A tyrosine near the C-terminus of the target, a YlbF family regulator from the Terrabacteria group, sits on a helix beside a pair of acidic side chains. This patch is part of a helical site that an antibody Fv approaches with both its heavy and light chains. Every structure here is a model, and each effect on binding is computed rather than measured.

Target: MNKVEIALNALTTELANDKRVVEFKKVKALIESDAYLKNAEARLKELQRLMTQNAFNEEKHNEYKREYLRLKNNYETHPYLINYNSLLSEIEDLLYSLKTVIE

Starting antibody: VH: EVQLVESGGGLVQPGGSLRLSCSASGFTFSKYRMHWVRQVPGKGLVWISFTAPSPGVAAYADSVRGRFIISRDNAKNTLYLEMNNLRGEDTAVYYCARAKRRALDWGQGTLVTVSS VL: DIQLTQSPDSLAVSLGERATINCKSSQSLYERFRFSSALNWYQQRPGQPPRLLIHWASMLHSGVPDRFSGSGFGTDFTLTITSLQAEDVAIYYCQQGYNIEFTFGQGTKLEIK

This is the structural model for those sequences.
């Protein structure tokens, strides 16, 4: 759980109803339940292990690294991930603006 | 090509004030969080403050809170740092920095010396 | 308050040899949906501003020679410089990007032996 998610769990009911916060929670749930993204996440973890396991075999290591970078790019550019990251940034700025008012 | 040029540094007495400017080019200034980071000569890097594209969003290191004010003018592609009630420990090179995906592009820095 | 500790504080390495610099974080910098840790490396040559080398633990910044590489996960990170050259004499800093309030390691001075 990242810093923003922790802060949101600690906030009042009124912030929980903010449209950006509601949408952020929805898209996080979509990412976690999406079959393609789940499979991509599992493969990315496997590729990290394979690159470590083959650190001294330059040819195999580079083969896995190439697949890893391609799949990671496809994962990060998925519409759900783009939306998640955009909302995360917006909510982070909202929290800093509230910190200024409260203090 | 990202370019950040700081100005406004100089010699100032304790308790004095100084305003730093940072002129930005080579990117869409209004889209990025901007930071000030300082470095005491011969020492490490210390984060000071940031401001977001959204108006009124900023944060400060505890050592400067209440004395320094970060601001930006998106129409002029300029970042500012107003420094008040300066102390000897504020003597440093001050860097303007652009944050992109949590990493920094740096300006050349401007030296502020606080000395009686 | 994320603390970064670099090791060693200084090292001397012969031209053409390998230099290794470590950075340890007081807490995990891993971000699940990026499959990466928010740890960056900078080079600061004498009299110059910091220059970004590596972002997100292992991604080489544009224009940086490929003799620089980064690795690590969570709390433990390494900057490696192969085939050391004279222009690599600098102080190297790690930086966490996990929080907006960035923190930096204390720096590692690299010299030619």

Residues marked heavy or light belong to the antibody, and all others to the target. Numbering runs sequentially along each chain, not by an antibody convention.

At the outset, heavy Arg33 faces the acidic pair, Glu92 and Asp93, while heavy Phe50 and light Ile100 and Glu101 gather around the tyrosine, Tyr96. The first light-chain loop, CDR-L1, lays two phenylalanines against a neighboring surface. Each round alters the parent sequence, meaning the best design so far.

Round 1 pairs heavy R33A with heavy F50E. The variant is predicted to bind far less avidly than the parent sequence. Heavy Arg33 forms salt bridges with Glu92 and Asp93 and a hydrogen bond to Ser89, and heavy Phe50 rests on Tyr96. With both replaced, no reliable binding mode emerges. Removing a positive charge and adding a negative one near an acidic patch is plausibly costly, though the swaps cannot be weighed separately.

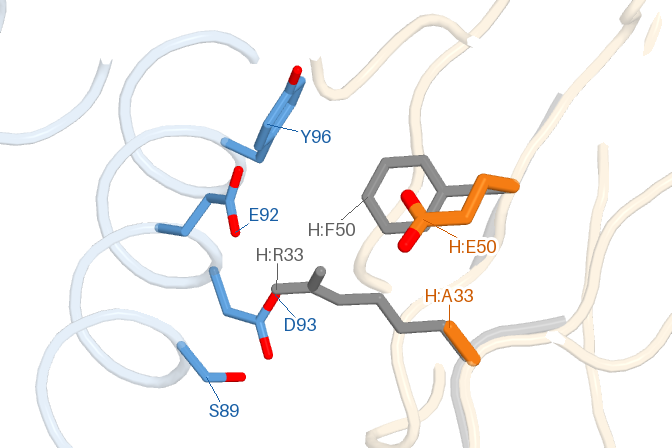
Heavy R33A and F50E overlaid on the earlier pose near Ser89, Glu92, Asp93 and Tyr96, with old side chains gray, new ones orange and target residues blue. Each close-up shows one of several predicted models, with close polar atoms joined by dashes; the text goes by what most predictions agree on, which may be fewer bonds.

Round 2 tries heavy R101N. The model says this swap strengthens the interface. The arginine, in CDR-H3, forms a salt bridge with Glu76, whereas the asparagine makes no lasting contact, so the contacts do not explain the gain. An exposed salt bridge can be worth little once the cost of shedding water and fixing a long side chain is paid. Heavy Asn101 joins the parent sequence.

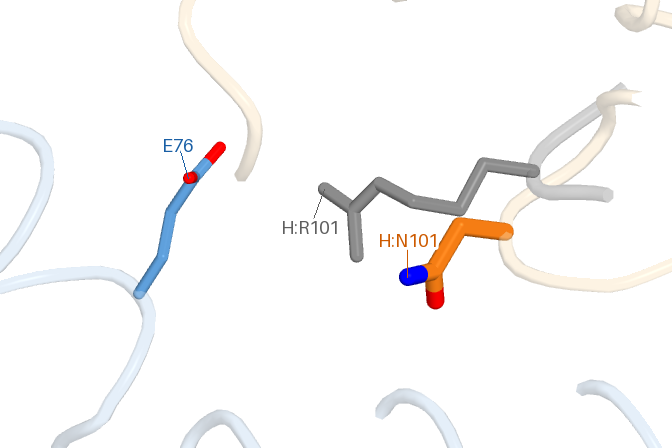
Heavy R101N with the target's Glu76.

Round 3 builds light F35W and light S36Q into the parent sequence. The result is predicted to be the weaker binder. Tryptophan keeps the phenylalanine's packing against Glu41, Leu44 and Lys45 and its backbone hydrogen bond to Tyr68, and also reaches Gln48 and Tyr75. Glutamine, however, only leans on Lys72, where serine makes a hydrogen bond. That lost bond or the added bulk may outweigh the broader contact, and both swaps are dropped.

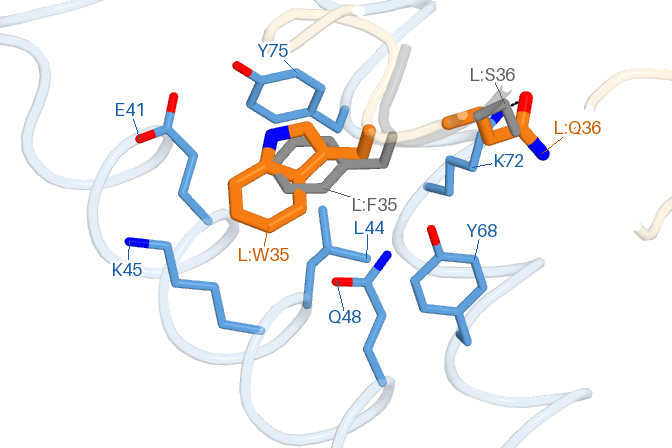
Light F35W and S36Q among Glu41, Leu44, Lys45, Tyr68, Lys72 and Tyr75.

Round 4 introduces heavy A52N. Predicted affinity stands below that of the parent sequence. The alanine, in CDR-H2, packs against Asp93, and asparagine turns this into a hydrogen bond. Meanwhile heavy Arg33 loses its bonds to Ser89 and its salt bridge with Glu92. The larger side chain seems to gain its bond at a neighbor's expense, so alanine stays.

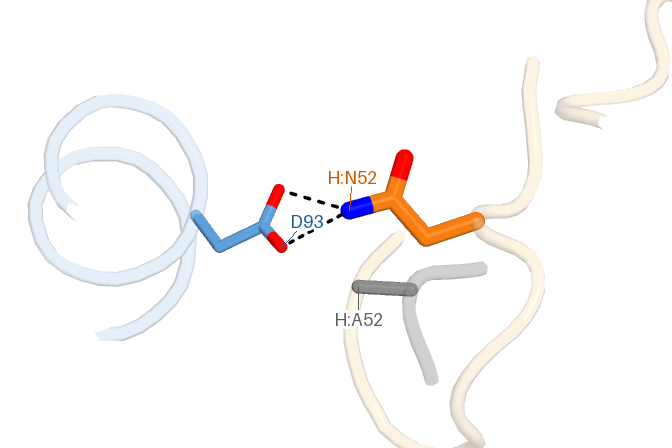
Heavy A52N beside Asp93.

Round 5 combines heavy A52D and light F33Y. Judged against the parent sequence, the pair confers greatly diminished binding in the model. The variant has no dependable pose in which to read contacts. Aspartate would put a negative charge against Asp93, and tyrosine would bring a hydroxyl to the largely nonpolar spot where light Phe33 meets Lys28, Ile31, Leu81 and Tyr84. Either could be responsible, and neither is kept.

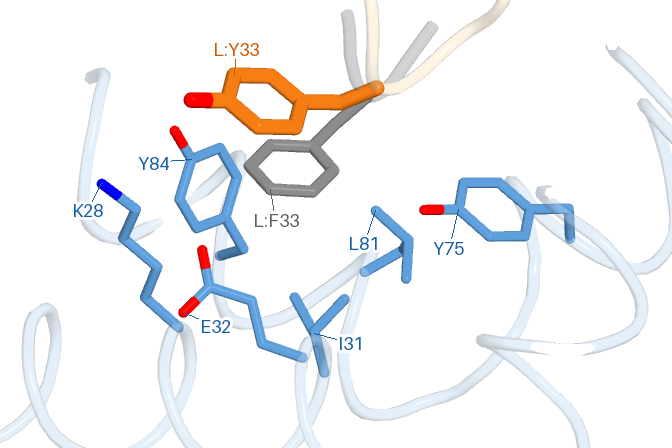
Light F33Y overlaid on the earlier pose near Lys28, Ile31, Leu81 and Tyr84.

Round 6 brings in heavy F50L and light I100T. Swapped into the parent sequence, they are expected to impair binding. Leucine fails to hold the phenylalanine's contact with Tyr96. Threonine, in CDR-L3, hydrogen-bonds to that tyrosine but gives up the isoleucine's packing on it and on Glu92, and heavy Arg33 loses a bond to Ser89. The new polar contact apparently cannot repay the lost nonpolar cover, and the pair is set aside.

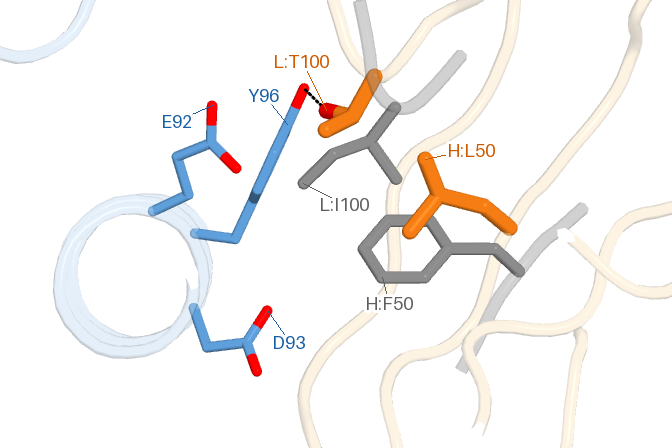
Light I100T and heavy F50L around Glu92, Asp93 and Tyr96.

Round 7 tests heavy F50Y with heavy A58S. This variant is likely, by the model, to bind about as well as the parent sequence. Tyrosine preserves the ring packing on Tyr96 and adds a hydrogen bond to Asp93. Serine makes a backbone hydrogen bond to Thr100, which the alanine only grazes. The added bonds bring no clear benefit, perhaps because they merely replace bonds to water. The parent sequence is unchanged.

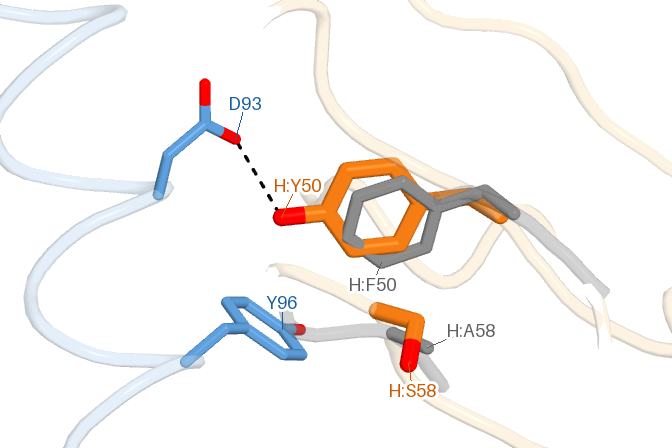
Heavy F50Y and A58S with Asp93 and Tyr96.

Round 8 makes the swaps light F35R and light S36T. The model says they weaken the interface. Arginine only brushes Lys45, abandoning the phenylalanine's packing, and threonine loses the serine's bond to Lys72. The antibody shifts, gaining polar contacts with Glu92, Asn85 and Lys72 through other residues, while light Arg32 leaves Glu41 and light Phe33 leaves Leu81. The original pair probably helps seat the loop, and it remains in place.

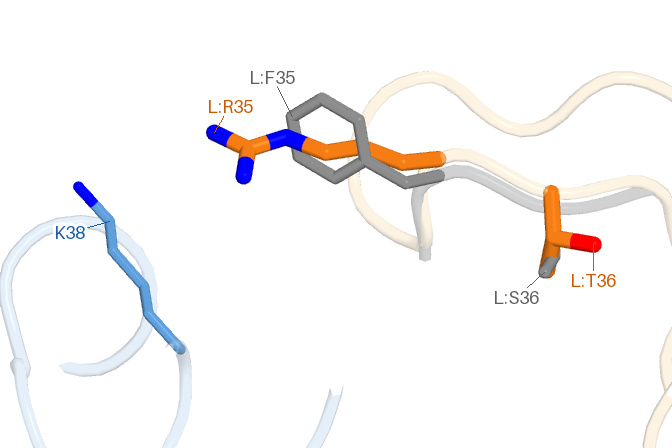
Light F35R and S36T, with the old antibody laid onto the new pose and the target's Lys38 drawn.

Round 9 builds a variant carrying light F35L and light S58E. It is computed to be a stronger binder than the parent sequence. Leucine still packs on Glu41 and Leu44 and now meets Tyr75, though the Lys45 contact and backbone bond to Tyr68 disappear. In CDR-L2, where serine has no steady partner, glutamate packs against Tyr68, hydrogen-bonds to it and forms a salt bridge with Lys72. Light Arg34 also settles against Asn85. The new charge pairing is an attractive explanation, but neither swap is tested alone. Both are carried forward.

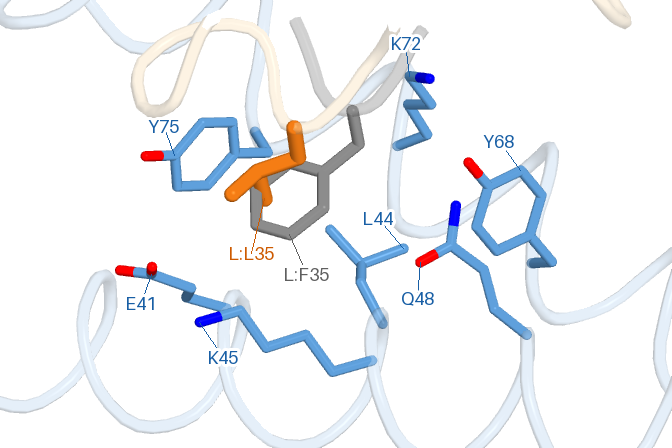
Light F35L amid Glu41, Leu44, Lys45, Tyr68, Lys72 and Tyr75.

Round 10 joins heavy R33T to heavy V57Y. Computed affinity falls far below that of the parent sequence. No trustworthy pose is found. Threonine has neither the reach nor the charge to engage Ser89, Glu92 and Asp93 as arginine does, and tyrosine may crowd the place where valine rests on Asp93 and Ser97. Both swaps are discarded.

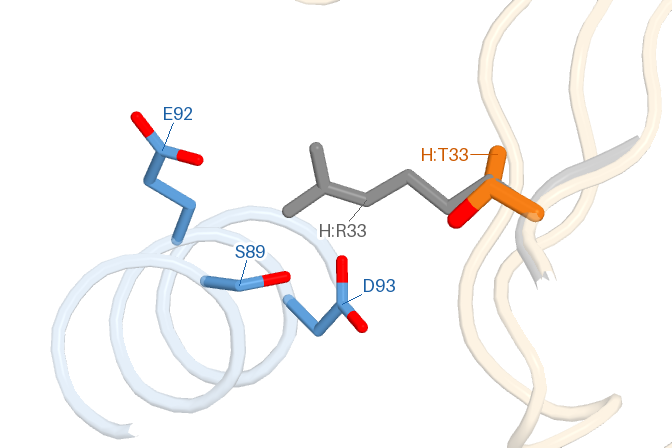
Heavy R33T overlaid on the earlier pose beside Ser89, Glu92 and Asp93.

Round 11 examines light E31R and light F33M. Judged against the parent sequence, they confer improved predicted binding. The glutamate has no regular contact, and arginine just reaches Glu92, although the charge reversal may suit that acidic neighborhood. Methionine keeps the phenylalanine's packing on Lys28, Ile31 and Tyr84, gives up Glu32 and Leu81, and adds a backbone hydrogen bond to Tyr75.

Elsewhere, heavy Arg102 pairs with Glu92 and light Ser36 bonds to Glu76, while contacts with Thr100, Glu32 and Leu69 lapse. The gain may come from this wider resettling and cannot be assigned to one swap. Both enter the parent sequence.

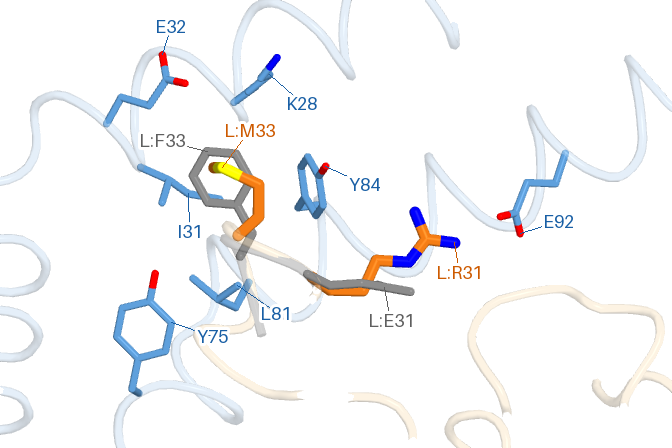
Light F33M and E31R with Lys28, Ile31, Tyr75, Tyr84 and Glu92.

Round 12 couples heavy A52K with light L35D. Placed in the parent sequence, they severely impair modelled binding. The antibody adopts a different pose, with lysine forming a salt bridge to Glu90 where alanine had packed on Asp93. Aspartate holds none of the leucine's contacts with Glu41, Tyr75 and Lys72. Repulsion from Glu41 and crowding at heavy position 52 are both plausible causes, and neither swap is retained.

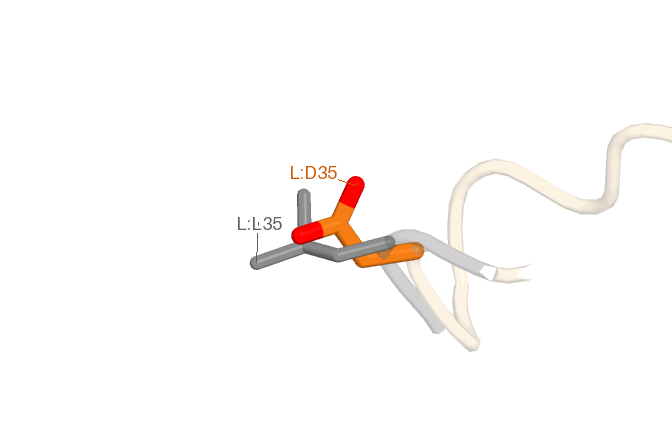
Light L35D, with the old antibody laid onto the new pose and no target residue close enough to draw.

Round 13 tries light M33S and light L35M. The variant is expected to bind much less avidly than the parent sequence. Serine loses the packing on Lys28 and Ile31 and only skims Tyr84 and its neighbors. The new methionine spreads further than leucine, reaching Leu44, Lys45 and Gln48, and other polar contacts appear. Yet the salt bridges from light Arg32 to Glu41 and from light Glu58 to Lys72 break, as does the bond from light Ser36 to Glu76. Underfilling position 33 may unsettle the light chain, and the pair is dropped.

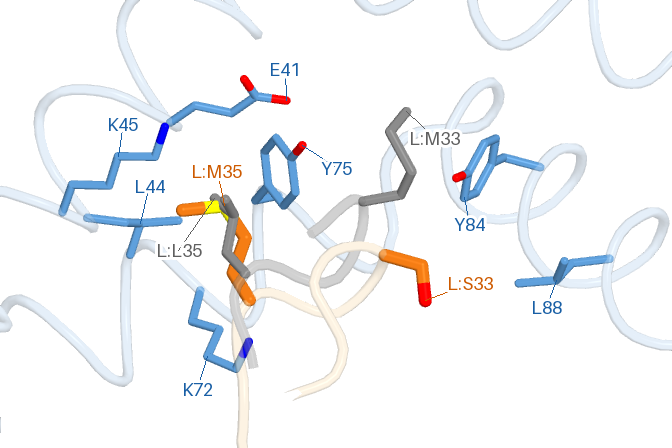
Light L35M and M33S near Glu41, Leu44, Lys45, Lys72, Tyr75 and Tyr84.

Round 14 pairs heavy Y32H with light M33A. The model says these swaps greatly weaken the interface. Neither residue at heavy position 32 stays in touch with the target. Alanine retains only the methionine's contact with Tyr84, and again light Ser36 parts from Glu76 and light Glu58 loses its bridge to Lys72. The repetition suggests that light position 33 needs a sizeable side chain, although an indirect effect of histidine is possible. The parent sequence stands.

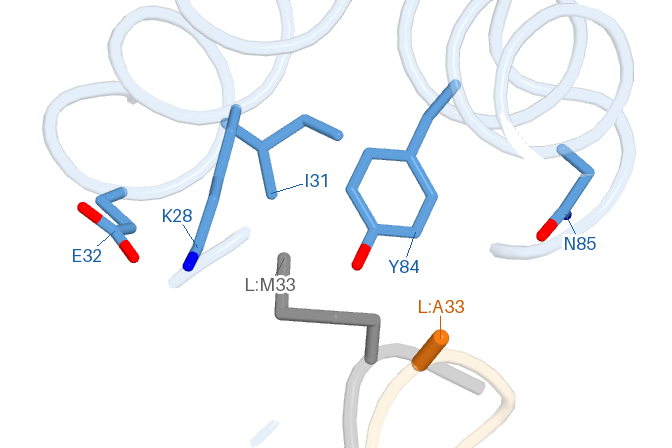
Light M33A with Lys28, Ile31, Glu32, Tyr84 and Asn85.

Round 15 builds heavy F50N and light L35I into the parent sequence. The product is predicted to be much the weaker binder. Isoleucine packs on Glu41 and Tyr75 as leucine does, adds Leu44, and moves its backbone bond from Lys72 to Gln48. Asparagine loses the ring contact with Tyr96. Despite new contacts with Asn85 and Leu69, heavy Arg33 lets go of Glu92 and the Ser89 backbone, and light Ser36 releases Glu76. The missing ring is the likelier cause, echoing round 6, but isoleucine may contribute. Neither is kept.

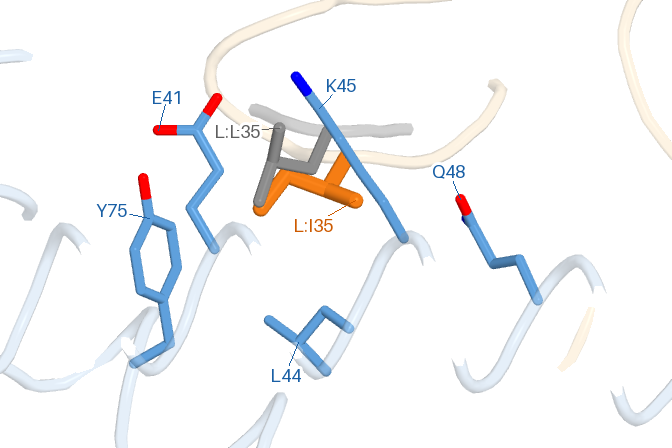
Light L35I among Glu41, Leu44, Lys45, Gln48 and Tyr75.

Round 16 introduces heavy R33E alone. Predicted affinity stands far below that of the parent sequence. The arginine's bonds to Ser89, Glu92 and Asp93 give way to a variant with no credible pose. Glutamate would face two like charges, so both lost attraction and added repulsion probably matter. Arginine stays.

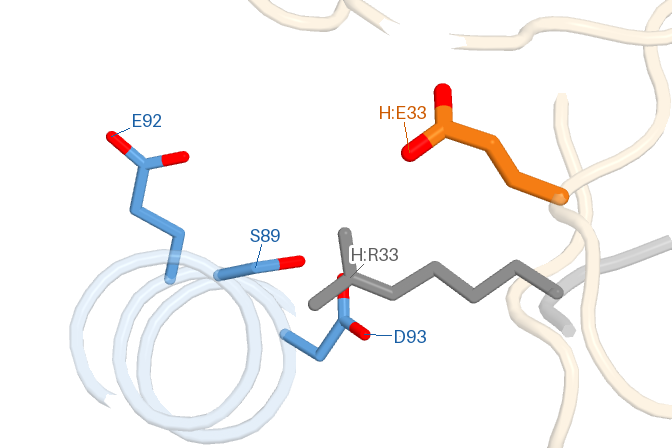
Heavy R33E overlaid on the earlier pose beside Ser89, Glu92 and Asp93.

The best design overall is the one from round 11, carrying heavy R101N and light E31R, F33M, F35L and S58E. It is predicted to bind far better than the starting antibody, with a confidently modelled interface.

Final antibody: VH: EVQLVESGGGLVQPGGSLRLSCSASGFTFSKYRMHWVRQVPGKGLVWISFTAPSPGVAAYADSVRGRFIISRDNAKNTLYLEMNNLRGEDTAVYYCARAKNRALDWGQGTLVTVSS VL: DIQLTQSPDSLAVSLGERATINCKSSQSLYRRMRLSSALNWYQQRPGQPPRLLIHWAEMLHSGVPDRFSGSGFGTDFTLTITSLQAEDVAIYYCQQGYNIEFTFGQGTKLEIK

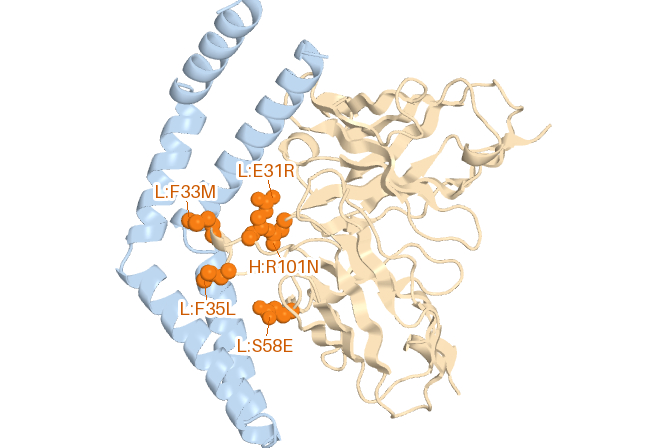
The final complex, with the target pale blue, the antibody pale orange and side chains that differ from the start as orange spheres.

Against this target, the predictions favor an arginine at heavy position 33 to engage Ser89, Glu92 and Asp93, with a small alanine nearby at heavy 52. They favor an aromatic ring at heavy 50, either phenylalanine or tyrosine, and nonpolar packing from light Ile100 around Tyr96. A salt bridge from heavy 101 to Glu76 appears dispensable.

On the light chain, the preferred combination is methionine at 33 against Lys28, Ile31 and Tyr84, leucine at 35 against Glu41 and Tyr75, serine at 36 bonding to Lys72 and Glu76, and glutamate at 58 meeting Tyr68 and Lys72, with arginine at 31. These preferences rest on paired swaps, so each is less certain than the combination. The models argue against acidic side chains facing the acidic pair, larger residues at heavy 52, small ones at light 33 and charged ones at light 35, and against giving up established packing merely to add a hydrogen bond.